How does an antibody hold a helical surface where greasy side chains lie among charged and polar ones? It has to cover the hydrocarbon while leaving the polar groups either water or a partner. That is the problem posed by our target, a putative lipoprotein from Leptonema.

Here is the target sequence, possibly one domain of the protein: MARILVLAILTLLFTACHDPVEQKCLKICDKVVQCAASDQGAELQTRVRISCMDGCTIHQADILECYNENMECETLGKCMFNAIMSQY

And here is the antibody Fv we start from: VH: QVQLVESGGGLIQPGGSLRLSCAVSGFTVGYHDMTWVRQAPGKGLEWVSVIGLSGDTYYADSVVGRFTISRDNSKNTLYLQMNSLRAEDTAVYYCASTAFPGLLGGLLAYWGQGTLVTVSS VL: DIQMTQSPSTLSASVGDRVTITCRASQSIGSKLAWYQQKPGKAPKLLIYDASSLVSGVPSRFSGSGSGTEFTLTISSLQPDDFATYYCQQYYNGPSITFGQGTKVDIK

Modelled complex:
């Protein structure tokens, strides 16, 4: 009982502590790192992730118009690029 | 809003040195591929140099050994150190950037308005 | 290095004309080709990437086609705002990139 409640509370706290925009961008940017830097060291992967998060949190609405989690890397690249450039 | 602003151009004699700066806002300079492109008066675009996410640097044959690209994340600024300047280095120098790290490399989405370097006796 | 050759170097056309600019690569670059527009005194502006993909906000009268070594930029109905110089650029197999020498489009 107590351990199940603690796990549920921790799950709710993580969900409540994260902006819904940030949570979706975390998933999108995990895939971006896999596409762009999967063969690179942890430091470079972190740099890609941080930059992806910066762009994704600003442009999430436009990204979600083209994004799906089954996209191939080339299509994901175009989706991200078009969303980011739509306001430039 | 993304903005790239070059500075440091001017008139210099052959053999001289200049350092160009590109102040970046709207993204962190160290998390994008950052590029210098130049354009001689009345001529086309010429790639000069790139510094990638990993910090690796690459140069055009026409400038290798004389120019050094670098960045300073604390100032969010890209630099081009130009040594042993020649008349053929006279150009408007643009800094440019990819829109997104690690995808569509080499694609120059963001550009500054350029700074003029004139190398003349 | 991959050399990019544009043709023509200059052209003159009237508003409403279809304008075609070609770009030839010295080796296959797949579809890794971009087109830029540059107006006098301004920085280049990216129009098309991946040979045929329009950047958001670029008018639909612009189109790109081609793969391998031969590429075309087409303006279906030239407008006064299209007076500019156009550059192709390869971004195949980095780290270097190269530009074509440019095509100046003059409005009659």
């Amino acid at each position: 009982m107590a351990r199940i409640l603690v796990l549920a509370i921790l799950t709710l706290l993580f969900t409540a502590c994260h902006d819904p925009v940030e949570q979706k961008c975390l998933k999108i940017c995990d895939k971006v790192v896999q596409c762009a830097a999967s063969d690179q060291g942890a430091e470079l992967q972190t740099r890609v992730r941080i930059s992806c998060m910066d762009g994704c949190t600003i442009h999430q609405a436009d990204i979600l118009e083209c994004y799906n989690e089954n996209m191939e890397c080339e299509t994901l690249g175009k989706c991200m690029f078009n969303a980011i450039m739509s306001q430039y | 809003q993304v903005q790239l602003v070059e500075s440091g151009g001017g008139l210099i004699q052959p053999g001289g040195s200049l350092r160009l700066s590109c102040a970046v806002s709207g993204f962190t300079v160290g998390y994008h591929d950052m590029t210098w492109v130049r354009q001689a008066p009345g001529k086309g675009l010429e790639w000069v140099s790139v510094i990638g996410l990993s910090g690796d640097t690459y140069y055009a044959d026409s400038v290798v050994g004389r120019f050094t690209i670098s960045r300073d994340n604390s100032k969010n600024t890209l630099y081009l150190q130009m040594n042993s300047l020649r008349a053929e280095d006279t150009a408007v120098y643009y800094c440019a950037s990819t829109a997104f790290p690690g995808l569509l490399g080499g694609l120059l989405a963001y550009w500054g308005q350029g700074t003029l370097v004139t190398v003349s006796s | 290095d991959i050399q990019m050759t544009q043709s023509p170097s200059t052209l003159s056309a009237s508003v409403g004309d279809r304008v075609t600019i070609t770009c030839r690569a010295s080796q296959s670059i797949g579809s890794k080709l971009a087109w830029y527009q540059q107006k006098p005194g301004k920085a280049p502006k990216l129009l098309i990437y991946d040979a045929s993909s329009l950047v958001s906000g670029v008018p639909s009268r612009f189109s790109g086609s081609g793969s391998g070594t031969e590429f075309t930029l087409t303006i279906s109905s030239l407008q006064p705002d299209d007076f500019a110089t156009y550059y192709c650029q390869q971004y195949y197999n980095g780290p270097s990139i190269t530009f074509g020498q440019g095509t100046k489009v003059d409005i009659k």

The structures and binding effects you will meet are all computed predictions, and none is an experimental finding. Numbering runs sequentially along each chain, without an antibody scheme. Each design is built on, and compared with, the best so far, which I call the baseline.

We begin with light-chain S56Q. This CDR-L2 serine touches target Ser86 and hydrogen-bonds to the backbone of target Asn82. The design ranks about the same, so the baseline stays. Glutamine keeps the Ser86 contact but loses the hydrogen bond, suggesting that this bond contributes little.

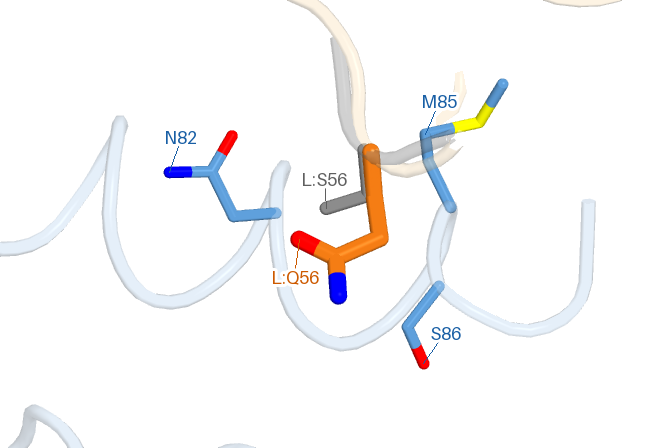
Light-chain S56Q is shown with the old side chain gray, the new one orange, and target Asn82, Met85 and Ser86 blue. Here and below, any dashes link polar atoms that lie close in one sampled model; only those that persist from model to model count as bonds in the text.

Heavy-chain P101H replaces a CDR-H3 proline resting on target Ser51. The predicted effect is neutral. Histidine only grazes target Val48 and Ser51, apparently adding nothing useful.

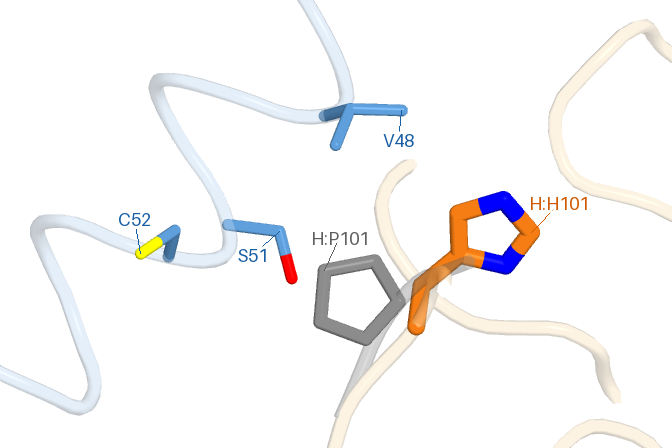
Heavy-chain P101H appears with target Val48, Ser51 and Cys52.

Now take heavy-chain L107Y + light-chain Y49M. The leucine touches target Phe81, while the framework tyrosine lies against target Lys78 and Phe81 and hydrogen-bonds to Asn82. The pair ranks far worse. No reliable binding geometry emerges, so disturbed packing around Phe81 is only a guess, and neither mutation can be singled out.

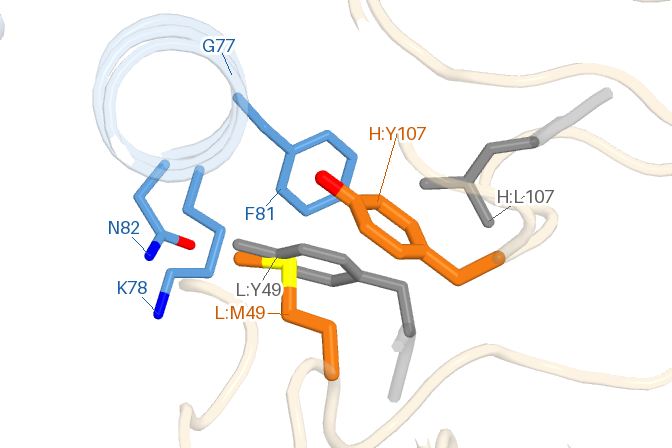
Heavy-chain L107Y + light-chain Y49M appears with target Gly77, Lys78, Phe81 and Asn82.

In CDR-H1, heavy-chain T28S trims a threonine that has no stable target contact. The ranking holds level. Serine finds no partner either, so the methyl group seems dispensable.

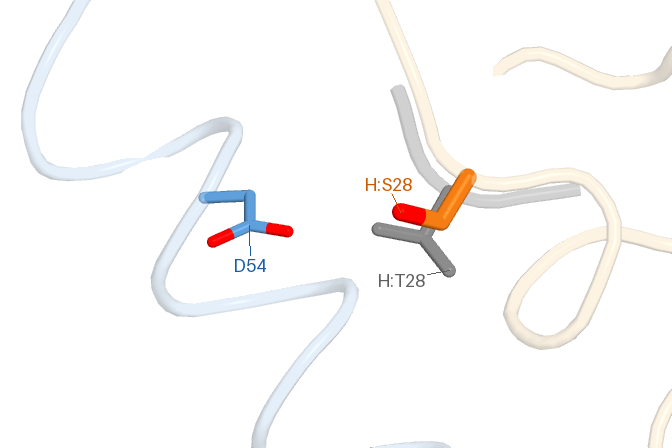
Heavy-chain T28S is drawn with target Asp54.

Heavy-chain Y31W + H32S changes the same loop. The tyrosine leans on target Arg47 and Ile50, and both its backbone and the histidine hydrogen-bond to target Ser51. This design is inferior by the score. Its placement is uncertain, leaving open whether added bulk or a lost hydrogen bond matters.

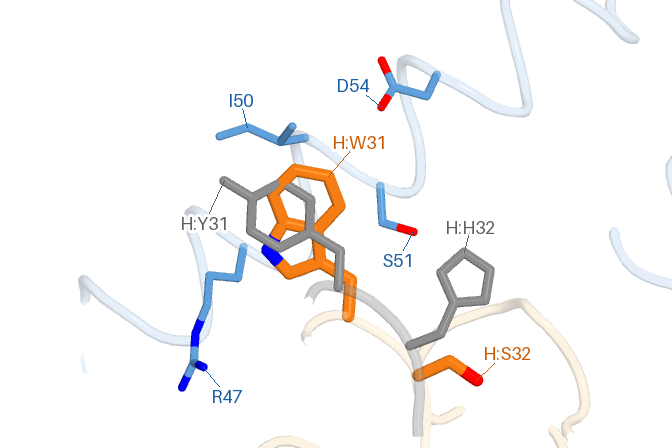
Heavy-chain Y31W + H32S is drawn with target Arg47, Ile50, Ser51 and Asp54.

What about heavy-chain A109Q, at a CDR-H3 alanine nestled against target Phe81 and Met85? The predicted effect is negative. We get no dependable structure, but a long polar side chain plausibly fits badly where a methyl met hydrophobic neighbors.

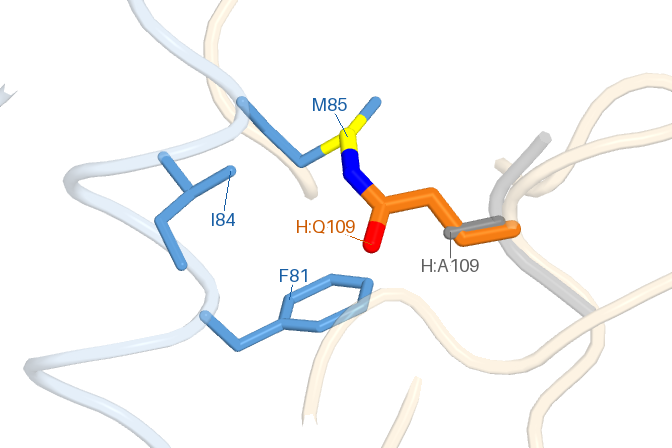
Here is heavy-chain A109Q with target Phe81, Ile84 and Met85.

Consider heavy-chain L103S + light-chain Y49F. The leucine covers target Val32, Ala36 and Gly77, and the tyrosine is the one bonded to target Asn82. The design ranks worse. Its contacts cannot be read with confidence; losing the greasy side chain, the tyrosine hydroxyl or both could be responsible.

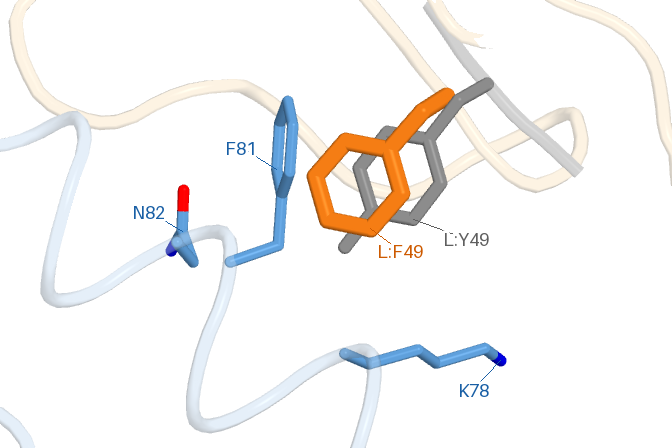
Here is light-chain Y49F with target Lys78, Phe81 and Asn82.

Heavy-chain A99S adds a hydroxyl to a CDR-H3 alanine touching target Phe81. By the score, it is inferior. The complex is poorly defined, though burying an unpartnered hydroxyl would be costly.

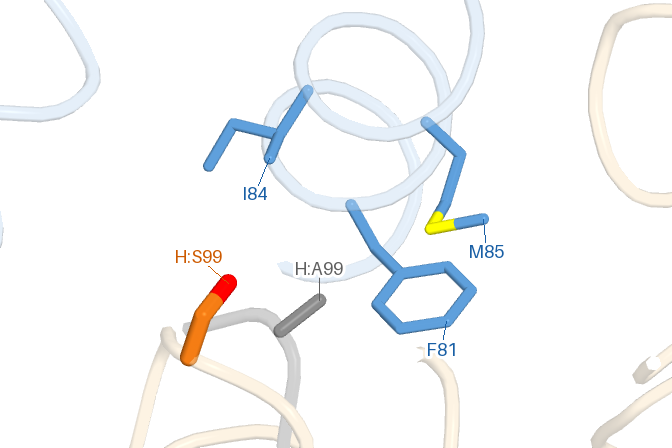
Heavy-chain A99S appears with target Phe81, Ile84 and Met85.

Heavy-chain A99T puts threonine in place of that same alanine beside target Phe81. It ranks worse too. Again there is no trustworthy geometry, and the shared hydroxyl is a reasonable suspect.

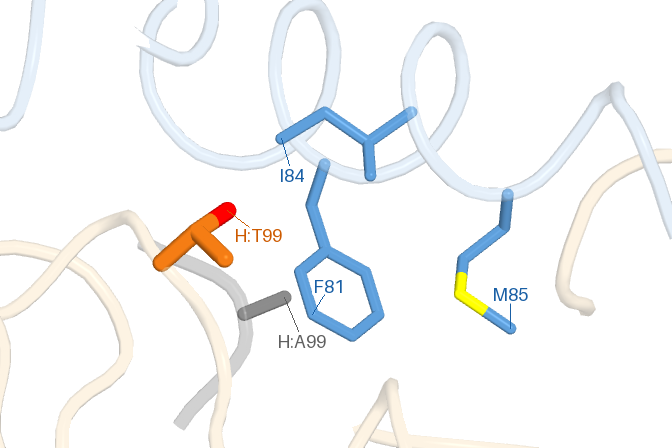
Target Phe81, Ile84 and Met85 accompany heavy-chain A99T.

With heavy-chain A99P, the alanine on target Phe81 becomes proline. The ranking is essentially unchanged, and alanine stays. Proline reaches target Phe81, Ile84 and Met85, which suggests that this position tolerates some extra hydrocarbon more readily than polarity.

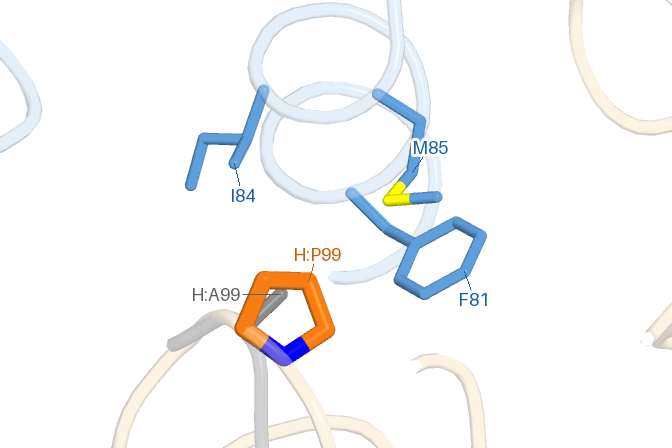
Heavy-chain A99P is drawn with target Phe81, Ile84 and Met85.

Next door, heavy-chain F100R replaces a ring lying against target Val32, Cys52, Met80 and Ile84. Here the predicted effect is negative. Arginine cannot be placed reliably, but its charge probably suits this nonpolar patch poorly.

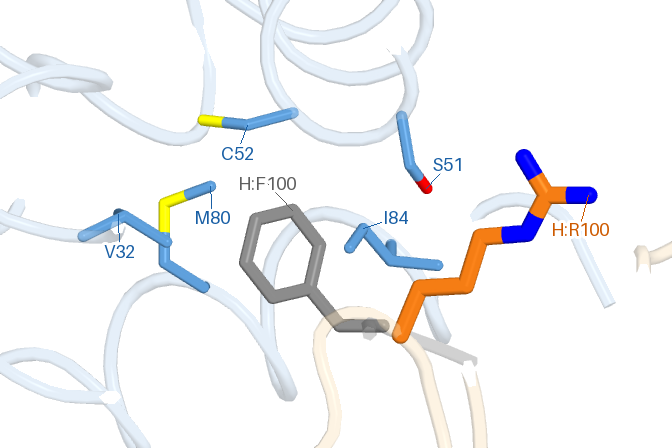
Heavy-chain F100R appears with target Val32, Ser51, Cys52, Met80 and Ile84.

Heavy-chain F100L + L104F changes that same phenylalanine, along with a CDR-H3 leucine touching target Phe81. The design ranks better and becomes the baseline. Heavy-chain Leu100 now meets target Met80, Phe81 and Ile84. Heavy-chain Phe104 spreads over target Gly77, Lys78 and Phe81, while heavy-chain Leu103 lets go of Gly77. Both positions stay hydrophobic, so the gain may come from shape, though this comparison cannot divide the credit.

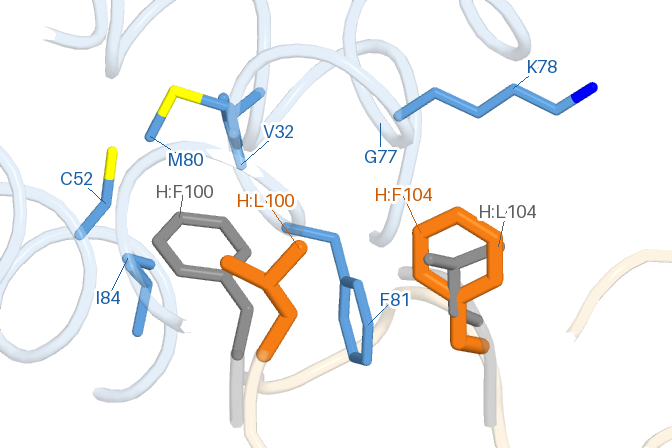
Heavy-chain F100L + L104F appears with target Val32, Cys52, Gly77, Lys78, Met80, Phe81 and Ile84.

Heavy-chain Y31N removes a ring that now contacts target Arg47, Ile50 and Ser51. The score hardly moves, and tyrosine stays. Asparagine keeps Arg47 and Ser51, so the Ile50 contact looks optional.

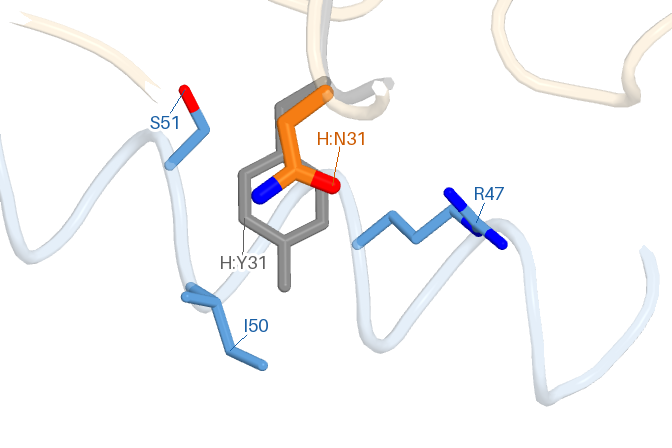
Here is heavy-chain Y31N with target Arg47, Ile50 and Ser51.

Light-chain Y49L changes, on its own, the tyrosine that spans target Lys78 and Phe81 and bonds to Asn82. The result is far inferior by the score. Leucine retains only Phe81. The tyrosine probably earns its place by offering both a broad ring and a polar tip.

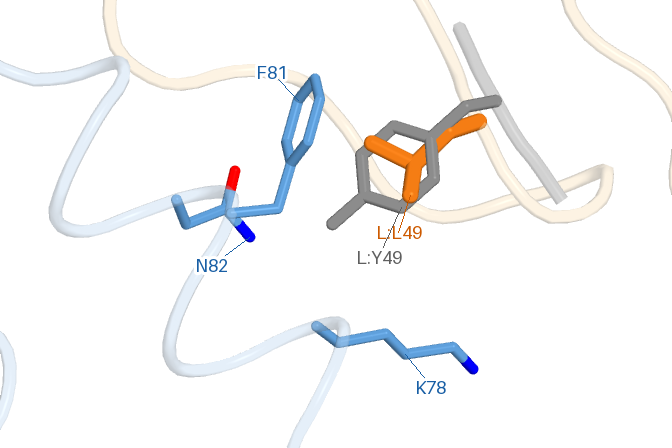
Light-chain Y49L is drawn with target Lys78, Phe81 and Asn82.

Back in CDR-H3, heavy-chain G105P replaces a glycine with no persistent target contact. The predicted effect is positive, and we carry it forward. Proline makes no lasting contact either, but heavy-chain Leu103 gains target Val32 while heavy-chain Ala99 loses target Phe81. That trade does not clearly explain the gain; proline may restrict the loop to a useful shape.

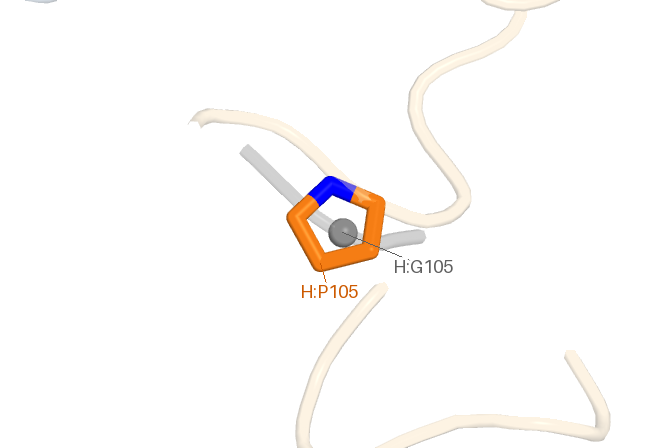
Heavy-chain G105P is shown with no target residue near enough to draw.

Heavy-chain G30E alters a CDR-H1 glycine whose contact is a backbone hydrogen bond with target Arg47. This ranks better, giving us a new baseline. Glutamate forms a salt bridge with Arg47, and light-chain Tyr49 gains packing against target Asn82. Pairing the opposite charges is the likely benefit.

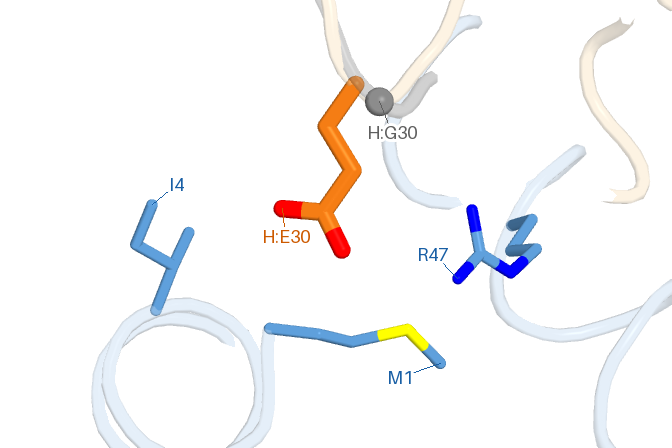
Heavy-chain G30E appears with target Met1, Ile4 and Arg47.

Heavy-chain P101K revisits the proline on target Ser51. The predicted effect is strongly negative. Lysine merely brushes target Val48 and Ser51; heavy-chain Leu100 loses target Phe81, light-chain Tyr49 loses its packing on target Asn82, and heavy-chain Leu103 gains target Gly77. Histidine was tolerated on an earlier baseline, so losing proline is an incomplete explanation. Lysine's charge or the altered loop may matter.

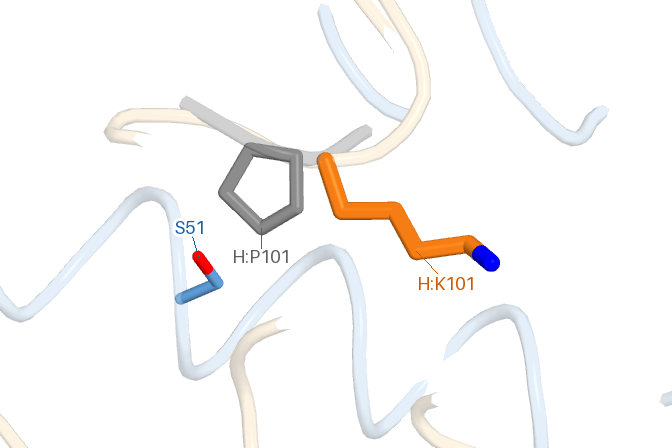
Here is heavy-chain P101K with target Ser51.

Heavy-chain F104L restores leucine where phenylalanine currently covers target Gly77 and Phe81. It ranks far worse. Leucine holds only Phe81, and light-chain Tyr49 loses its packing on target Asn82. This isolates the value of the ring in the present baseline, probably through its wider coverage of the helix.

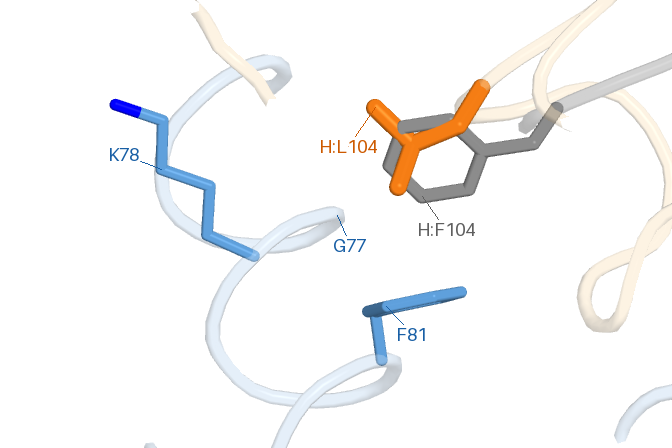
Heavy-chain F104L is drawn with target Gly77, Lys78 and Phe81.

The best design overall therefore carries heavy-chain G30E + F100L + L104F + G105P. It ranks far better than the start, and its interface is predicted with confidence.

Here is its sequence: VH: QVQLVESGGGLIQPGGSLRLSCAVSGFTVEYHDMTWVRQAPGKGLEWVSVIGLSGDTYYADSVVGRFTISRDNSKNTLYLQMNSLRAEDTAVYYCASTALPGLFPGLLAYWGQGTLVTVSS VL: DIQMTQSPSTLSASVGDRVTITCRASQSIGSKLAWYQQKPGKAPKLLIYDASSLVSGVPSRFSGSGSGTEFTLTISSLQPDDFATYYCQQYYNGPSITFGQGTKVDIK

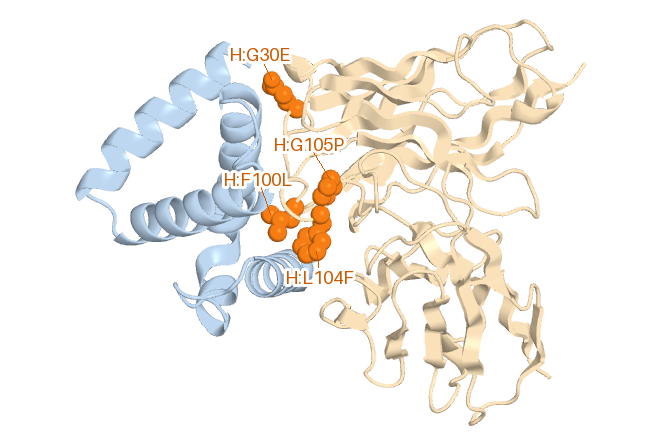
The final complex shows the target in pale blue, the antibody in pale orange, and the mutated side chains as orange spheres.

So what does this target want? The predictions favor a hydrophobic enclosure around target Phe81 and its neighbors Met80, Ile84 and Met85. Heavy-chain Leu100, Phe104, Leu107 and Ala109 supply much of it, with an aromatic ring preferred at 104 and compact nonpolar residues at 99 and 109. Heavy-chain Leu103 extends the cover to target Val32, and proline is favored over glycine at heavy-chain 105. Toward the polar edges, the predictions favor light-chain Tyr49, for both packing and its hydrogen bond to target Asn82, and an acidic side chain at heavy-chain 30 facing target Arg47.

They disfavor hydroxyls at heavy-chain 99, glutamine at heavy-chain 109, positive charge at heavy-chain 100 or 101, and leucine in place of the ring at heavy-chain 104 or light-chain 49.